User: A lysine stands out on one strand of this largely hydrophobic site, with a binder aspartate paired to its charge. The target is a peptidylprolyl isomerase from Chryseobacterium, possibly one domain of it, and the binder is a nanobody.

Target: MKKIAIILSFAVFQISFAQKVKKAEIVKDNRTTEQKLELDKKQKELFNGKFEQFITALKVSDKETMEGLISDKTKSKVTDKVYQNLSRDIDFKRKIVIYKTGYQSFMTGENFPMIQYKYADDQTKPDPKEIITAIFEENGKIMGIKPYKQTK

Starting design: DVQLVESGGGLVQPGGSLRLSCAASGFTNSIDDMGWFRQAPGKEREFIGAINVNDGSTYYEVSEKGRFTISRDNSKNTLYLQMNSLRPEDTAVYYCAALSYFYFIGASVYWGQGTLVTVSS

This is the structural model for those sequences.
């Protein structure tokens, strides 16, 4: 029983990892250290403004507003379940502040703005225990959001 | 951006051992899984194995489980591949990969540049 479960879990993980690598939309290109540039003030205001609008809409389940803020490339794949799971993973009662900014590079040469957030009350060192990463199109639409907890 | 740099490749005799390293930098706290692939000349890129960054669990392609060991040093953000009992057919460019799972877009993958391993007498 445990032997069968271990083998099945192992096989599923291997297939999932390799398959996800093949299907991934974002792939590191061969860009240099210059791709580590920080976002400027106007970029931060635009993208953070869109993120805050999205979080406000998510908190109250305003689907129409959220759909307008998400990238057209991805929004057709987004179901109510996706919004519910994301809403569960974010603590709306805690203040969220910018932690780091930068860019996500594609092999096609495109760069997409990225902002990492933390909860303001999280003083854990060397890194916050909870981070929210957002990836944007240049026009401000959200391509992806990743809440993350370093509990293990 | 997340950057991965492999090192430790080189020329090694059959039966020998080699340890590859993959140093991660940038937004490394967003990485969920890291893994190793290889690509022999004229062949498709082939999965070797992976490790979950948070719980350290490892998974290997069945054919490679006995000879290769994946480990990670969290304090250095460095992934390792220990290769033992090397054979000429292990000659390939070895690639490090990292996965991040996002809502909406799905998984994103980061690749290193690769490091060449040549197994020859």
């Amino acid at each position: 029983m445990k032997k069968i479960a271990i083998i099945l879990s192992f096989a599923v993980f291997q297939i999932s990892f390799a398959q996800k690598v093949k299907k991934a939309e974002i792939v590191k290109d061969n860009r240099t250290t210059e791709q580590k540039l920080e976002l400027d003030k106007k970029q931060k205001e635009l993208f953070n403004g869109k993120f805050e609008q999205f979080i406000t809409a998510l908190k109250v389940s305003d689907k129409e507003t959220m759909e307008g803020l998400i990238s057209d490339k991805t929004k057709s794949k987004v179901t109510d379940k996706v919004y519910q799971n994301l809403s569960r993973d974010i603590d709306f009662k805690r203040k969220i502040v910018i932690y780091k900014t930068g860019y996500q590079s594609f092999m096609t040469g495109e760069n997409f703005p990225m902002i990492q957030y933390k909860y303001a009350d999280d003083q854990t060192k060397p890194d916050p225990k909870e981070i929210i990463t957002a990836i944007f199109e240049e026009n401000g639409k959200i391509m992806g959001i990743k809440p993350y907890k370093q509990t293990k | 951006d997340v950057q991965l740099v492999e090192s430790g490749g080189g020329l090694v005799q059959p039966g020998g051992s080699l340890r590859l390293s993959c140093a991660a930098s940038g937004f490394t706290n967003s990485i969920d899984d890291m893994g190793w692939f290889r690509q022999a000349p004229g062949k498709e890129r082939e999965f070797i194995g992976a490790i979950n960054v948070n719980d350290g669990s490892t998974y290997y392609e069945v054919s490679e489980k006995g000879r290769f060991t994946i480990s990670r040093d969290n304090s250095k953000n460095t992934l390792y591949l220990q290769m033992n009992s090397l054979r000429p057919e292990d000659t390939a460019v070895y690639y490090c990969a990292a996965l991040s799972y996002f809502y909406f877009i799905g998984a994103s993958v980061y690749w290193g540049q690769g490091t060449l391993v040549t197994v020859s007498s």

How do they meet?

Advisor: The binder's CDR3 runs along the target strand bearing that lysine, Lys146, with CDR1 alongside, while framework residues cover a target helix at Phe17 and Val21. Numbering is sequential along each chain, not by an antibody scheme. All structures here are computed, so every effect on binding is a prediction, not a measurement.

User: What does Tyr101Pro do in the first round?

Advisor: It ranks worse than the start. This CDR3 position keeps its backbone hydrogen bond to target Lys146, but proline does not reach target Lys20 as tyrosine does. That loss, or proline's constraint on the loop, may be the cost.

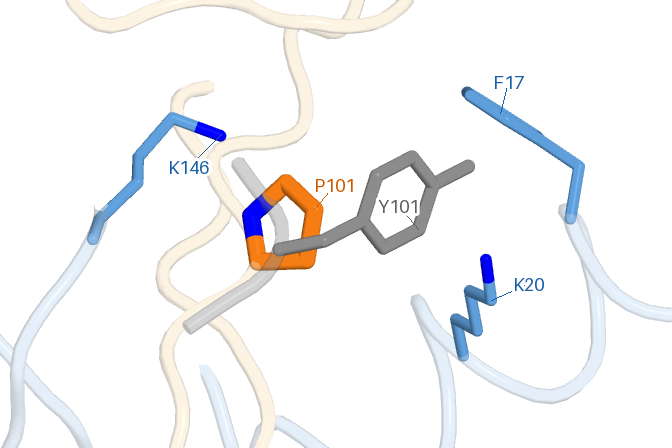
Tyr101Pro is shown with the old side chain gray, the new one orange, and target Phe17, Lys20 and Lys146 blue. The close-ups each come from a single predicted structure, whose polar contacts are dashed; the text goes by what most predictions agree on, which may be fewer bonds.

User: And Phe102Trp/Ser108Ile?

Advisor: The predicted effect is positive, making this the best design so far. In CDR3, Trp102 lays a larger ring on the same target surface, Thr133, Ile135 and Gly144 through Lys146. Ile108 meets target Phe106, whereas serine has no lasting partner. Either replacement could help by burying more nonpolar surface.

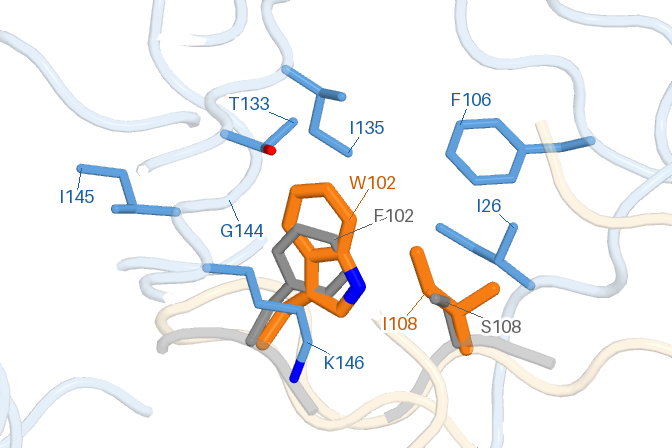
Phe102Trp/Ser108Ile appears with target Phe106, Thr133, Ile135 and Lys146.

User: What about Gly35Ile/Leu99Asp?

Advisor: This ranks worse than the best design so far. Ile35 in CDR1 reaches target Val21, but Asp99 in CDR3 keeps only target Phe17, giving up leucine's contacts with Lys20 and Val21. The binder shifts, and its framework slips off Phe17. Added bulk or a charge against this oily helix face could be responsible.

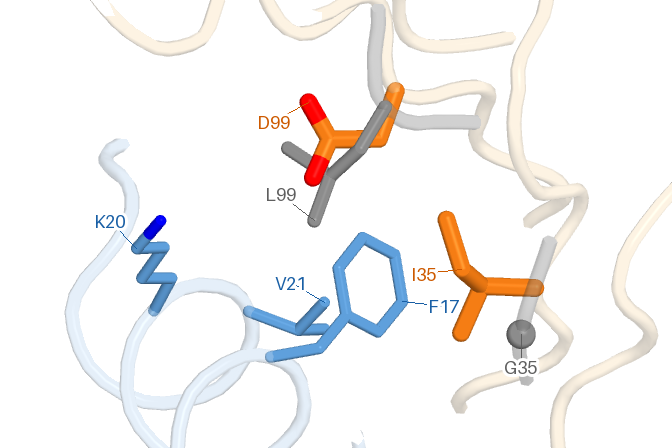
Gly35Ile/Leu99Asp is drawn beside target Phe17, Lys20 and Val21.

User: How does Asn52Ser/Leu99Gly fare?

Advisor: Its predicted effect is negative. Neither residue at CDR2 position 52 steadily touches the target, while Gly99 only grazes Phe17 on the helix that leucine covers. Losing that cover is the likelier cause.

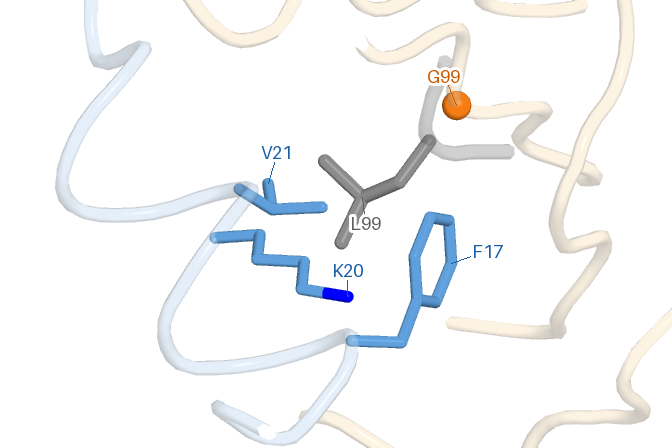
Leu99Gly is shown with target Phe17, Lys20 and Val21.

User: What happens with Phe27Thr/Tyr59Thr/Phe104Trp?

Advisor: The design ranks far worse. Thr27 in CDR1 scarcely reaches target Gln116, and Thr59 in CDR2 loses target Gln14. In CDR3, Trp104 stays in the target pocket lined by Phe54, Ile70 and Leu86, but trades Val82 and Tyr83 for Thr74 and Met143. The bigger ring may fit poorly, though the lost aromatics could also matter.

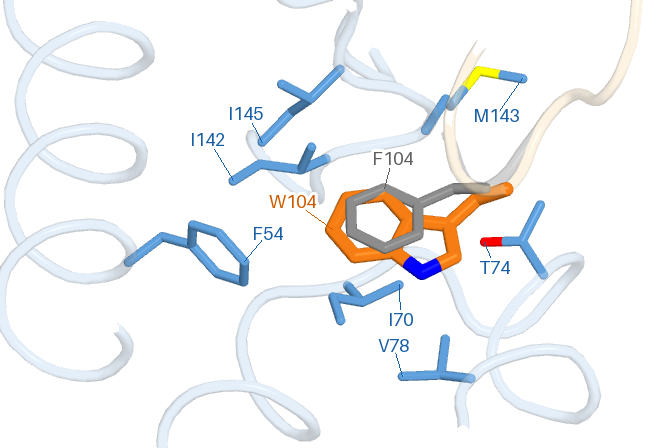
Phe104Trp sits among target Phe54, Ile70, Thr74, Val78 and Met143.

User: And Asp32Gln/Trp102Tyr?

Advisor: That pair ranks worse. In CDR1, the salt bridge from Asp32 to target Lys146 becomes a hydrogen bond from neutral glutamine. Tyr102 has the same neighbours as tryptophan, with a smaller ring. Weaker charge attraction and less buried surface are both plausible reasons.

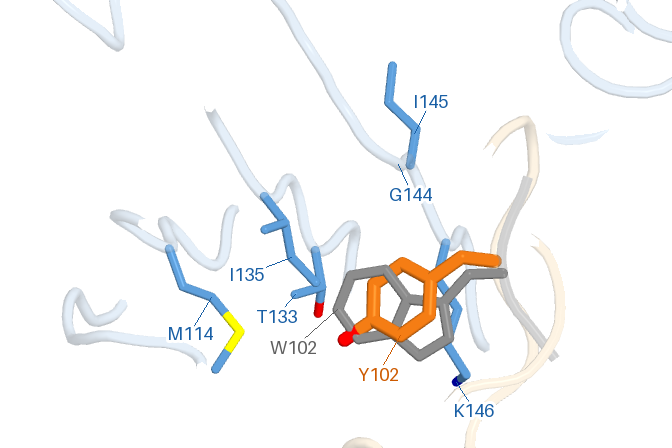
Trp102Tyr appears against target Thr133, Ile135 and Lys146.

User: What comes of Asn29Leu/Ser30Leu/Asn54Arg?

Advisor: It ranks better and becomes the best design so far. In CDR1, Leu29 gives up a hydrogen bond to target Tyr148 but adds contact with Asp127 and Ile131, and Leu30 reaches target Thr133 as well as Lys146. Arg54 in CDR2 newly rests on Tyr148, although near the like charge of Lys146. The added packing may outweigh these costs, but no single replacement can be credited.

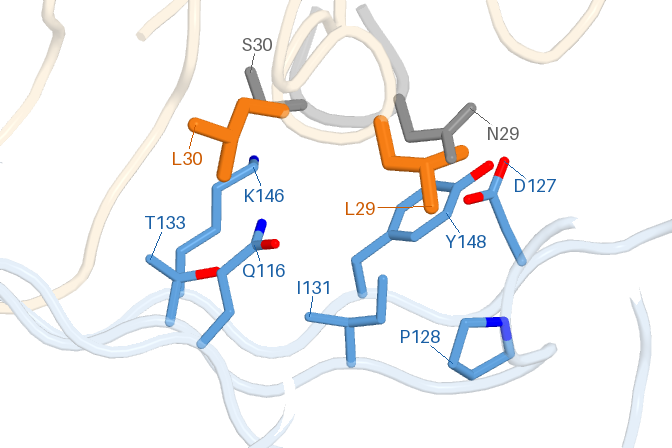
Asn29Leu/Ser30Leu is drawn with target Asp127, Ile131, Thr133, Lys146 and Tyr148.

User: What about Leu29Asn?

Advisor: The predicted effect is positive, so this is now the best design so far. The restored asparagine leaves target Asp127, keeps Ile131 and Tyr148, and hydrogen-bonds to Gln116, which leucine's side chain cannot do. This suggests the previous gain comes from Leu30, Arg54 or both, and both carry forward.

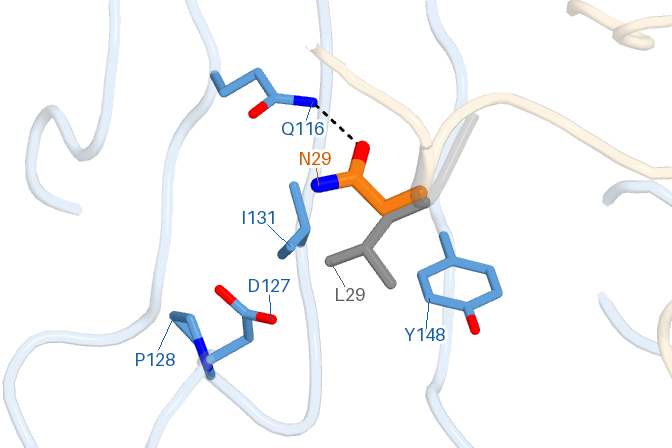
Leu29Asn is shown near target Gln116, Asp127, Ile131 and Tyr148.

User: How does Ile105Leu/Ile108Leu compare?

Advisor: It ranks about the same and is not kept. In CDR3, Leu105 retains the backbone pairing with target Met143 but loses Glu25 and Phe106. Leu108 keeps Phe106 and adds target Glu25, Val27 and Gln104. These similar side chains seem to redistribute the packing.

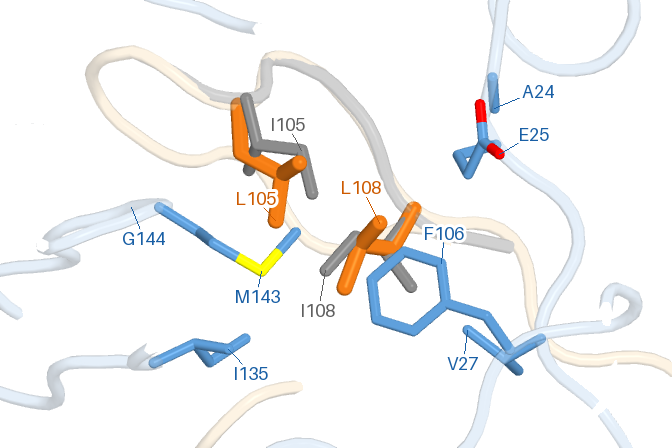
Ile105Leu/Ile108Leu appears with target Glu25, Val27, Phe106 and Met143.

User: And Leu30Phe/Tyr101Phe?

Advisor: Here the predicted effect is strongly negative. Phe30 loses target Met114, and Phe101, lacking the hydroxyl, loses target Phe13. Binder residues 103 through 105 also shed some packing. A rigid ring at 30 may fit less well than leucine, but these modest changes do not fully explain so large a drop.

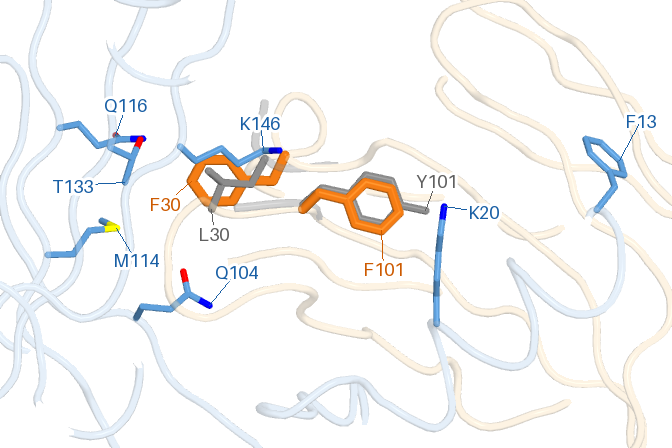
Leu30Phe/Tyr101Phe is drawn with target Phe13, Lys20, Met114 and Lys146.

User: What does Tyr101Phe/Phe104Arg do?

Advisor: It ranks far worse. Arg104 is out of the pocket that phenylalanine fills, only brushing target Lys73, Thr74 and Ser76. The binder moves, and Phe101 loses target Lys20. The cost of burying a charge probably keeps arginine out, though its effect is not isolated.

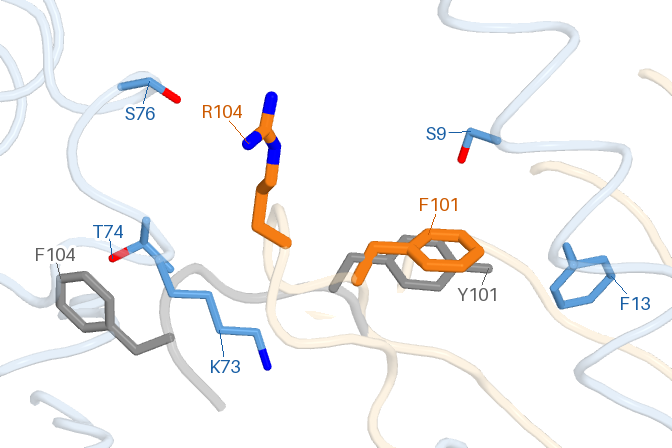
Tyr101Phe/Phe104Arg is shown with the old binder laid onto the new pose, near target Phe13, Lys73, Thr74 and Ser76.

User: How about Trp102Lys?

Advisor: This replacement has a large negative predicted effect. Tryptophan's broad contact with the target strands shrinks to a light touch on Ile145 and Lys146. Lysine offers no flat face and brings a positive charge near Lys146, which likely explains the result.

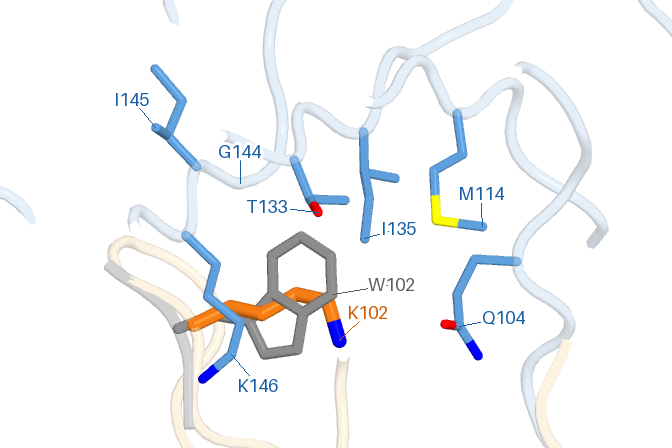
Trp102Lys appears beside target Thr133, Ile135, Ile145 and Lys146.

User: And Phe27Val/Val109Lys?

Advisor: The result ranks worse. Val27 loses target Lys100 and hardly reaches Met114 and Gln116. In CDR3, Lys109 gains a hydrogen bond to the backbone of target Val21, but loses valine's contact with Ile26 and its backbone pairing with Glu25 and Val27. Either set of losses could account for it.

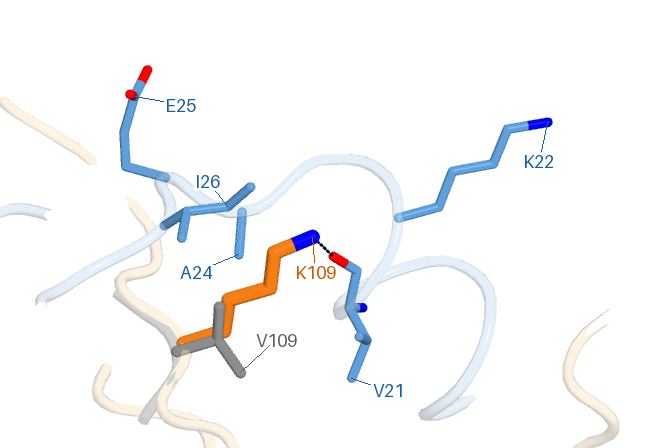
Val109Lys is drawn with target Val21, Ala24, Glu25 and Ile26.

User: What is the effect of Ile105Asn?

Advisor: It ranks far worse. Isoleucine lies against target Glu25, Phe106 and Met143 and pairs with the Met143 backbone. Asparagine makes only glancing contacts and loses the pairing. A nonpolar side chain seems to hold this stretch against the strand, consistent with leucine preserving that pairing.

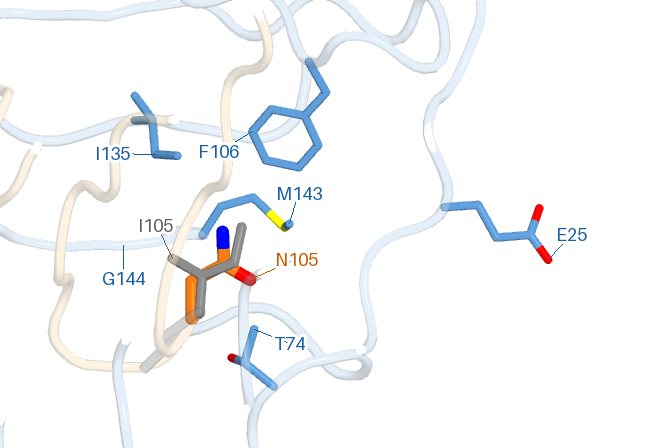
Ile105Asn is shown among target Glu25, Thr74, Phe106 and Met143.

User: What about Asn29Val/Trp102Pro/Phe104Thr?

Advisor: The predicted effect is strongly negative. The binder cannot be placed reliably, so its new contacts are unknown. Removing the amide that bonds to target Gln116, along with the rings on the strands and in the pocket, plausibly leaves too little to anchor it.

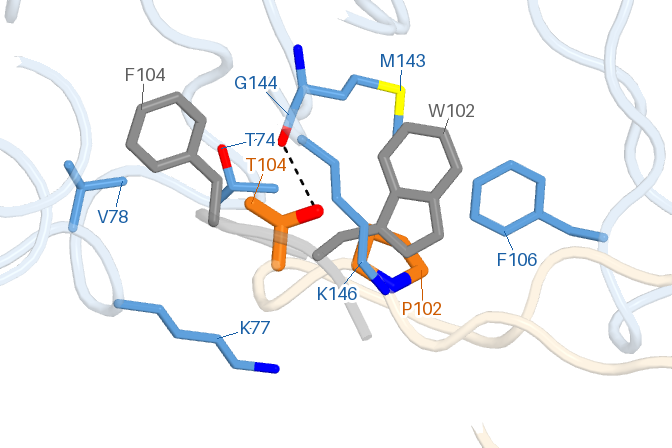
Trp102Pro/Phe104Thr appears with target Thr74, Val78, Met143 and Lys146.

User: How does Ala50Leu/Arg54Gln/Ile105Asn fare?

Advisor: It ranks worse. In CDR2, Leu50 touches target Phe17 as alanine does, and Gln54 exchanges a faint contact with target Tyr148 for hydrogen bonds to Thr151 and the Lys149 backbone. Asn105 again loses the Met143 pairing, and the binder shifts, pulling its Leu99 off target Lys20 and Val21. Ile105Asn is the likely liability, given its effect alone, and the other replacements may soften it.

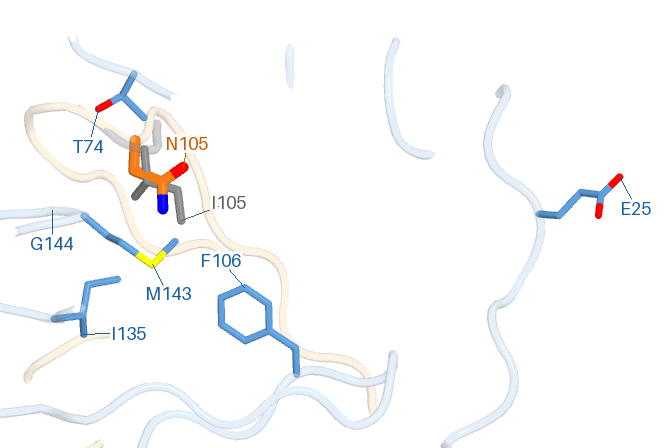
Ile105Asn is drawn beside target Phe106, Ile135, Met143 and Gly144.

User: Which design is best overall?

Advisor: The one from the Leu29Asn round. It differs from the start by Ser30Leu/Asn54Arg/Phe102Trp/Ser108Ile, ranks far better, and has a confidently predicted interface.

Final design: DVQLVESGGGLVQPGGSLRLSCAASGFTNLIDDMGWFRQAPGKEREFIGAINVRDGSTYYEVSEKGRFTISRDNSKNTLYLQMNSLRPEDTAVYYCAALSYWYFIGAIVYWGQGTLVTVSS

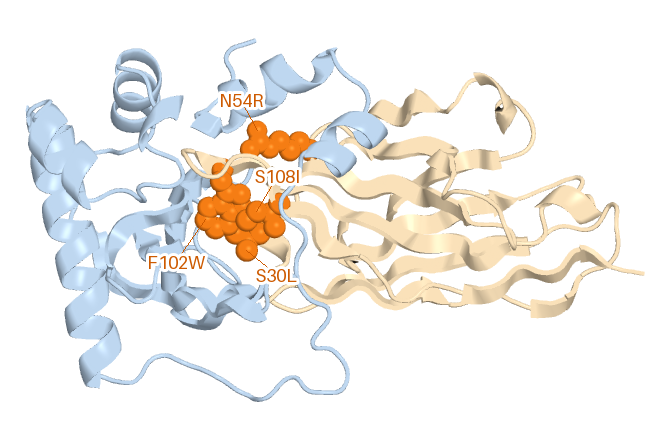
The whole final complex is shown with the target pale blue, the binder pale orange, and side chains that differ from the start as orange spheres.

User: What does this target want from a binder?

Advisor: The predictions favor a hydrophobic CDR3 paired with the target's backbone. On the binder, that means phenylalanine at 104 for the pocket, a broad aromatic such as tryptophan at 102, and branched nonpolar side chains at 99, 105, 108 and 109. Tyr101 links the target's helix and strand. Tyr103 hydrogen-bonds to target Asp89, though it is never varied.

In CDR1, the favored design has Phe27 and Leu30 for packing, Asn29 bonding to target Gln116, and Asp32 opposite target Lys146. The evidence is most direct at binder positions 29, 101, 102 and 105, each changed alone. The predictions disfavor proline at 101, lysine at 102 and asparagine at 105. Less directly, they argue against charge or a change of size at 104, and against stripping nonpolar cover from the target helix at Phe17 and Val21.